The starting design was a helical minibinder of 64 residues, modelled against a bacterial ferritin.

Target sequence: MVPNKTHELMNDQIKHELESYYLYLNMAAYFHDQNLDGMASWMRAQAHEEMVHSMKFFNHLVERGAKVTLYPISVLKAAWENPLQAWKEAYDHELFISSKICNLVKVAKEIEDFTSMPLLHWFLEEQIEEEKQTQEVVALLERAGSSGMSLIYADQGLGHRKPGEGSALA

Starting binder sequence: MSDEELEELDRDGTLAAARKMLEVMLERVRNDPRYLTNHPERAELYRDYLRDMLRAVDRAERRQ

Predicted starting complex, target first:
Amino acid sequence: MVPNKTHELMNDQIKHELESYYLYLNMAAYFHDQNLDGMASWMRAQAHEEMVHSMKFFNHLVERGAKVTLYPISVLKAAWENPLQAWKEAYDHELFISSKICNLVKVAKEIEDFTSMPLLHWFLEEQIEEEKQTQEVVALLERAGSSGMSLIYADQGLGHRKPGEGSALA
Amino acid sequence: MSDEELEELDRDGTLAAARKMLEVMLERVRNDPRYLTNHPERAELYRDYLRDMLRAVDRAERRQ
């Protein structure tokens, strides 16, 4: 039987979400090294959510009787020059993931994979919030400039996030 | 529509479940400020996708 194109892309998406998991976990380690434990905690919670995202695709494939193929994953980045760079790259990464979800939606339309649409809709909504959350922190840190007190204030606010919960800046 | 409702529709795996999701989302895209204010090109693509998919689901169901 010929593989469903959206199932092939969903296997790719499992890889992308697991690479997001590694990226955010590396950012958490970076923020710990910077003594920004609030930002580290935020990134740890985000990493947890990326694992949940990967499992949503995994479970969908299993429920459809499709073959799951786990591709090798890469460490995308593990070091940053400063907190603002890290948050800008988190935002850019969310834009990249959003582009992959949009392409998956486009392909699902092309091959009439209609029953995948509730899953894909969940991701379209999730990516709106992920882009917003990271963009807001970038804006906050840009206003803070080089102020150590403003950075510490932002860090404390971000530290209120818990695994499985939304951004503290909401 | 809640995350739990979307998960149930995904598990259902039927054209009727897909149509229900499409109808809810088409209404939401028209009224939700998040779709109207940021990334308008994405909102337009999503609206066109939802309408085309709803028509395609209707055709598929009539063929059954």

Binder L6, L15, M21 and M53 lay along a largely nonpolar target strip formed by F114, M117, P118, H121 and W122. Salt bridges surrounded it, including those from binder D10, R28 and R63 to target R64, E125 and E112, respectively. All structures and shifts in binding described here were computed, and none was checked by experiment.

L15W, applied to this binder, yielded a looser predicted binder. Binder L15 had rested against target F114, whereas the tryptophan variant could not be placed reliably. The large indole may not have fitted there.

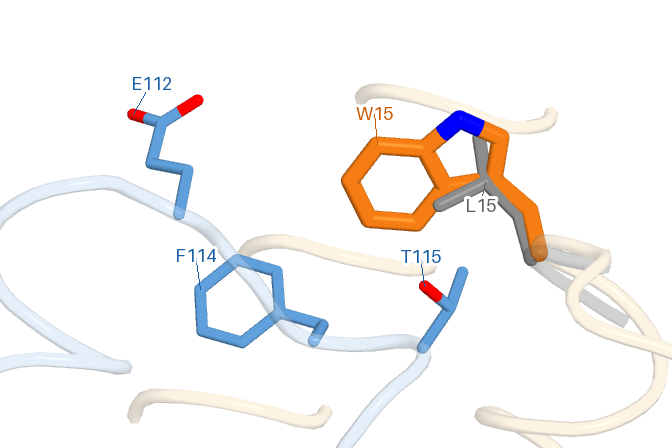
L15W beside target E112, F114 and T115, with the old side chain gray, the new one orange and target residues blue. Dashes in these pictures mark polar contacts in a single prediction; the text counts only contacts that most of the models share.

Grafting L15A onto the starting design loosened its predicted grip. The binding position was again uncertain, but a methyl group would probably fall short of target F114. With larger and smaller residues both losing, leucine seemed well sized.

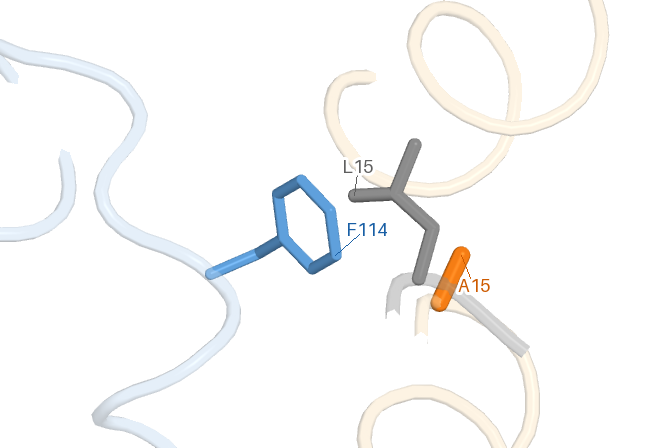
L15A beside target F114.

With D10Q/M53T/V57T included, the binder was expected to underperform the starting design. Binder D10 had bonded to target H60 and R64, while M53 and V57 both touched target F114. No dependable complex emerged, so lost charge and reduced nonpolar surface were both possible causes.

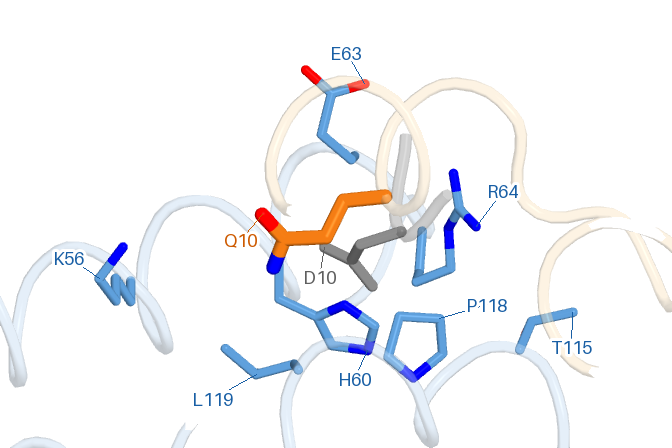
D10Q with target K56, H60, E63, R64, T115, P118 and L119.

The G13A/R42V variant was predicted to bind less tightly than the starting design, and its placement was unresolved. Binder G13 had only grazed target R64 and T115, while R42 formed a salt bridge with target E131. Valine cannot make that bridge, though replacing a flexible loop glycine could also have mattered.

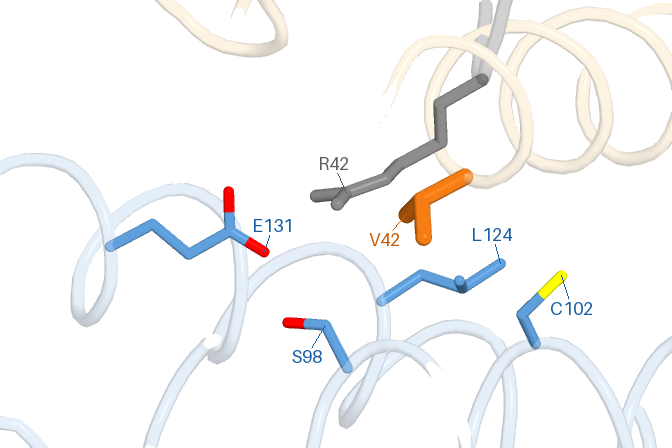
R42V with target S98, C102, L124 and E131.

M53T alone yielded a tighter predicted binder and became the running best. Threonine kept methionine's contacts with target K109 and F114 but lost M117, and the bridge from binder R42 to target E131 disappeared. These contacts did not explain the gain. The result did suggest that the earlier triple variant had suffered from D10Q, V57T or the combination.

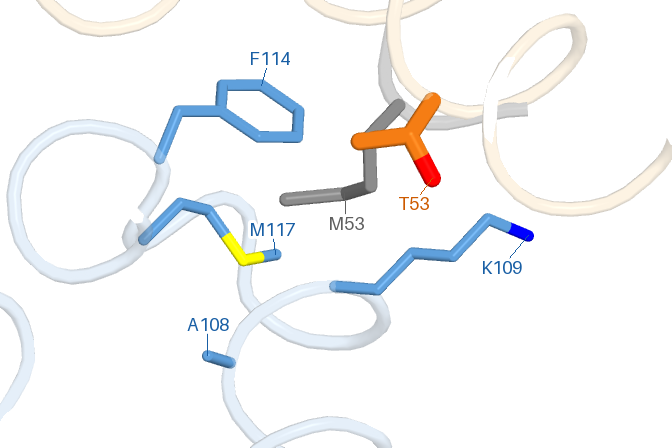
M53T with target A108, K109, F114 and M117.

Grafting Y35M/E44Q/Y49S onto the running best greatly improved its predicted grip, and all three were carried forward. Binder M35 gave up tyrosine's hydrogen bond to target E125 but lay against E125 and I128. Binder S49 left target V105 and K109 and hydrogen-bonded to H121, while position 44 made no lasting contact before or after.

The whole binder also shifted, bringing its A18 against target P118 and its L22 against M117, while its D3 left target W122 and replaced binder E7 as the partner of target K56. The smaller residue at 49 may have allowed this reseating, but no change was tested alone.

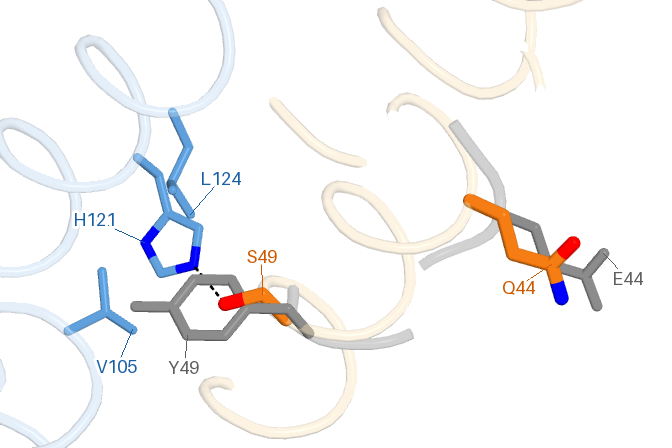
Y49S and E44Q with target V105, H121 and L124, the old binder overlaid on the new pose.

With L15M/R28L included, the binder was expected to fall far behind the running best. No trustworthy arrangement was found. Leucine at 28 could not keep the salt bridge to target E125, and a more flexible methionine at 15 may have fitted target F114 less well.

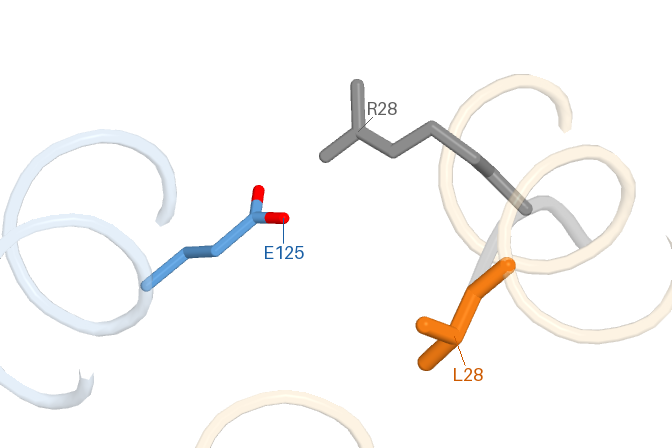
R28L beside target E125, the variant overlaid on the earlier design's pose.

The M1F/D10H variant was predicted to bind far less tightly than the running best. Binder F1 traded a backbone hydrogen bond to target W122 for packing against P118 and W122. Binder H10 kept the hydrogen bond to target H60 but lost the backbone bond to R64. Binder L6 and A18 also lost contacts with target W122 and P118, and binder E7 approached the like-charged target E63. The new rings may have unsettled the first helix.

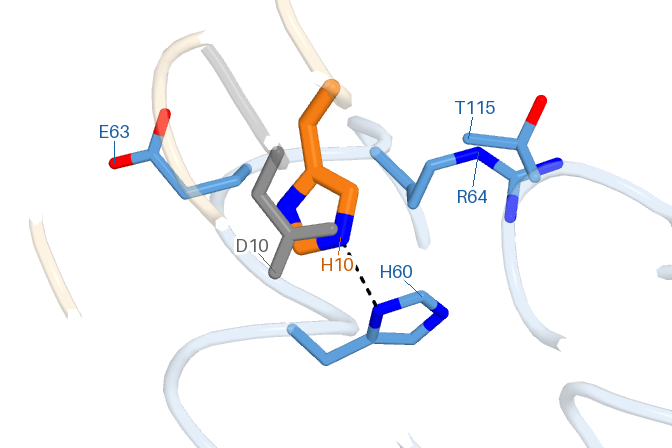
D10H with target H60, E63, R64 and T115.

T53W/A56V yielded a far looser predicted binder, with no convincing placement. Binder T53 had by then settled against target M117 and H121, and A56 against F114. Enlarging both, especially to tryptophan, plausibly crowded this patch.

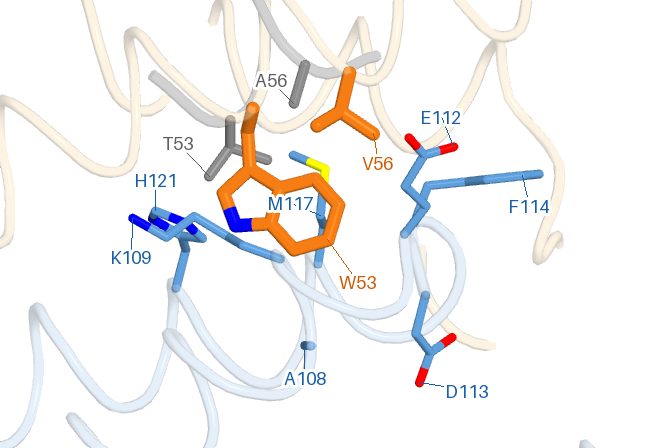
T53W and A56V with target A108, K109, E112, D113, F114, M117 and H121.

Grafting H39Y onto the running best improved its predicted grip, and the change was kept. Like histidine, this loop tyrosine touched target I128 and K132, and its larger ring may have covered their hydrocarbon portions better. A potentially repulsive approach between binder D32 and target E125 also disappeared.

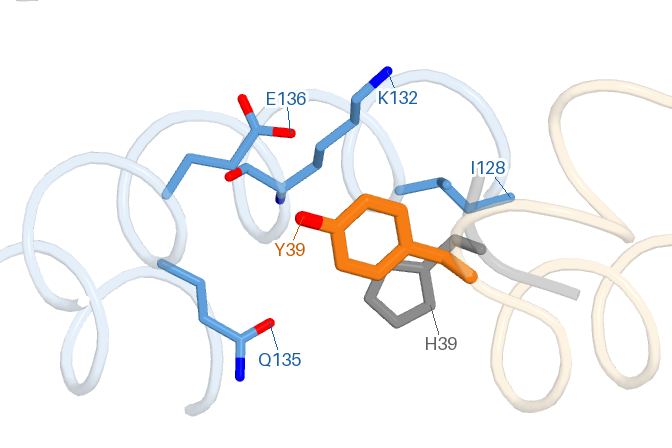
H39Y with target I128, K132, Q135 and E136.

With L22V included, the binder was expected to trail the running best by a wide margin. Binder L22 had reached target M117, P118 and H121, whereas the shorter valine held none steadily. Binder M1 and L9 also lost target P118. A new bridge from binder D52 to target K109 apparently could not offset this loss of central packing.

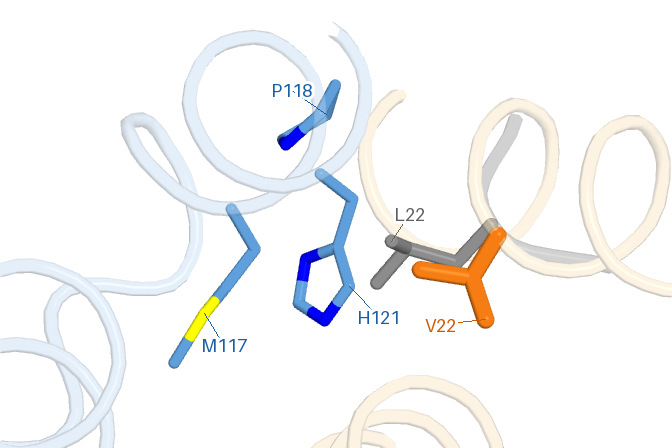
L22V with target M117, P118 and H121.

The L9S/A56L variant was predicted to bind more tightly and became the running best. Binder S9 retained only a glancing contact with target P118, but L56 reached target K109 as well as F114. Salt bridges formed from binder D10 to target R64 and from binder D52 to target K109. Leucine's added reach was a plausible, though unisolated, source of the gain. Position 56 evidently had room, which cast more suspicion on the earlier T53W.

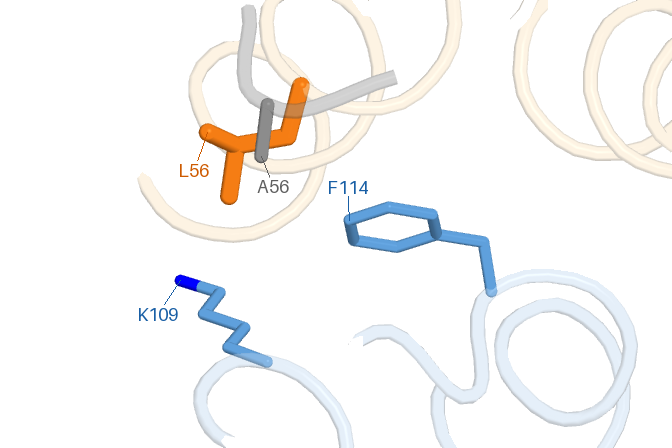
A56L with target K109 and F114.

R63H yielded a far looser predicted binder. Binder R63 had formed a salt bridge with E112 in a target loop, while histidine made no lasting contact. Being shorter and mostly neutral, it probably lacked both the reach and the charge.

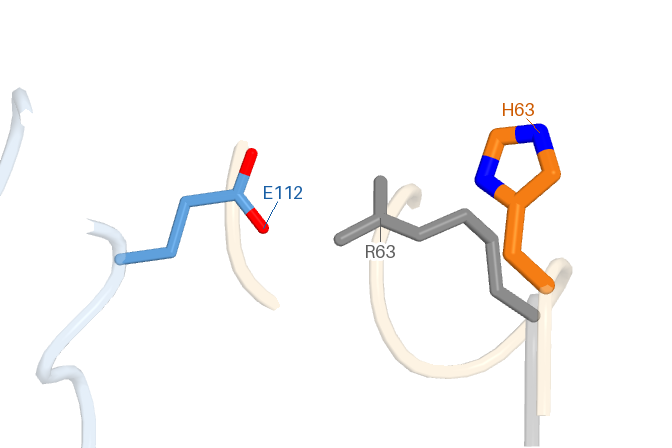
R63H beside target E112.

Grafting L50Y onto the running best sharply loosened its predicted grip. Binder L50 had leaned against target H121, and the variant's position was uncertain. A rigid tyrosine ring may have been too bulky for that spot.

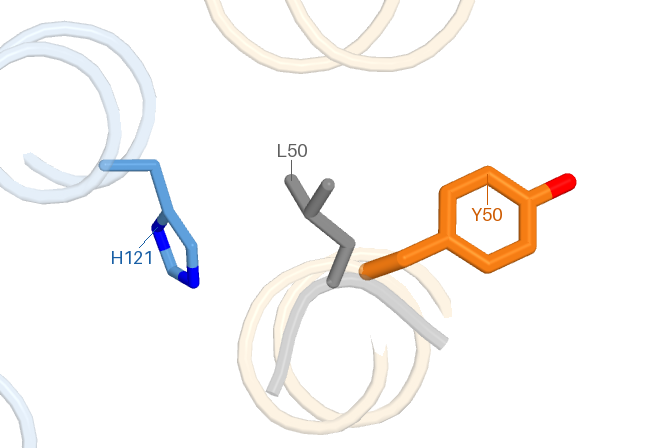
L50Y beside target H121, the variant overlaid on the earlier design's pose.

With L6K/Y39K/Y46R included, the binder was expected to do far worse than the running best. Binder L6 had touched target P118, L119 and W122, and Y39 had covered I128 and K132. Binder Y46 had lain across target H121, L124 and E125, hydrogen-bonding to the last. No reliable complex formed in the model, perhaps because three packing side chains had become flexible cations.

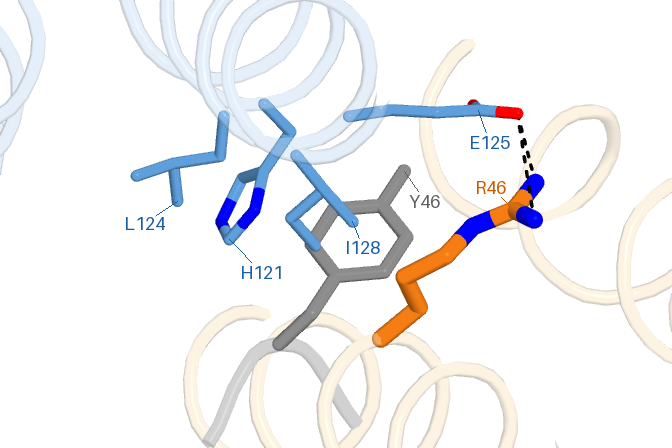
Y46R with target H121, L124, E125 and I128.

The S49D variant was predicted to bind less tightly than the running best. Aspartate kept the hydrogen bond to target H121 and added a salt bridge to K109, but binder Y46 switched its hydrogen bond from target E125 to the backbone of H121. That switch, or the cost of stripping water from a carboxylate, may have outweighed the new bridge.

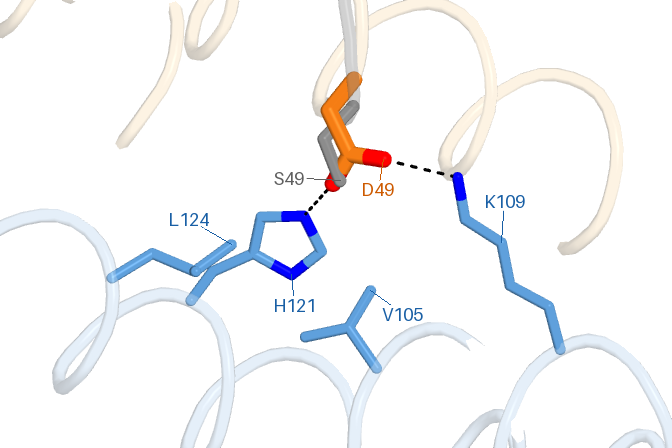
S49D with target V105, K109, H121 and L124.

Y39K/L50A yielded a far looser predicted binder that could not be positioned with confidence. Lysine would put a positive charge where binder Y39 had met target K132, and alanine would shrink binder L50's contact with target H121. Either could have been responsible.

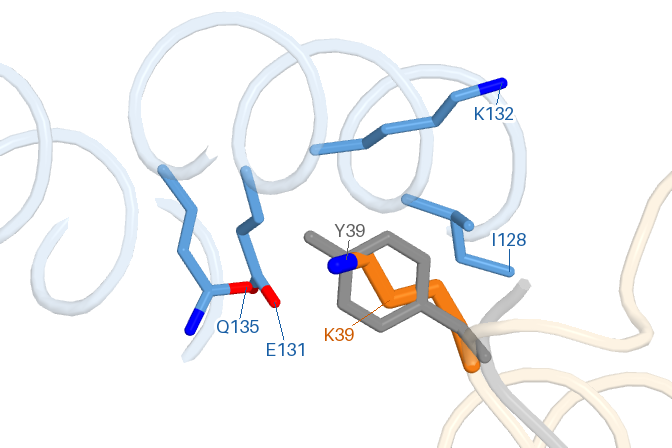
Y39K with target I128, E131, K132 and Q135, the variant overlaid on the earlier design's pose.

The best design overall carried L9S/Y35M/H39Y/E44Q/Y49S/M53T/A56L. It was predicted to bind far better than the start, with a confidently modelled interface.

Final binder sequence: MSDEELEESDRDGTLAAARKMLEVMLERVRNDPRMLTNYPERAQLYRDSLRDTLRLVDRAERRQ

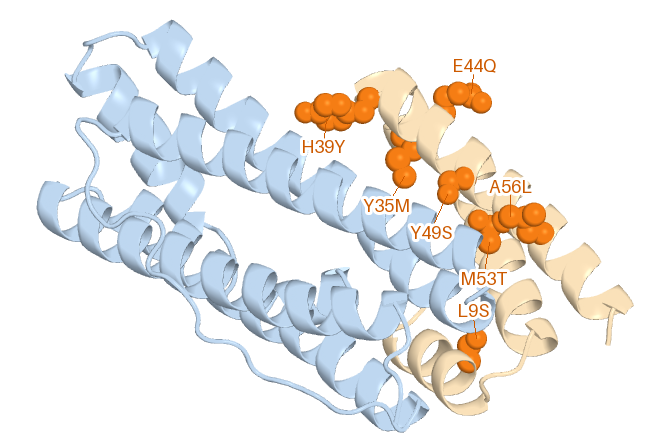
The final complex, with the target pale blue, the binder pale orange and side chains that differ from the start as orange spheres.

The predictions favored closely sized nonpolar side chains along the target's central strip: leucine at binder 15 against F114, at 22 against M117, P118 and H121, and at 50 against H121. They preferred threonine to methionine at binder 53, small neutral serine to aspartate at 49, and tyrosine to histidine at 39, over target I128 and K132. Binder L6, M35, Y46 and L56 also belonged to the favored interface, though they were tested only in combinations.

Around the edge, the predictions favored complementary charge, most clearly binder R63 opposite target E112, with less direct support for binder D10, R28 and R42 opposite target R64, E125 and E131. They argued against bulky rings at binder 15 and 50, shorter side chains at 15 and 22, and charges at positions that pack against the target, even where a new salt bridge seemed within reach.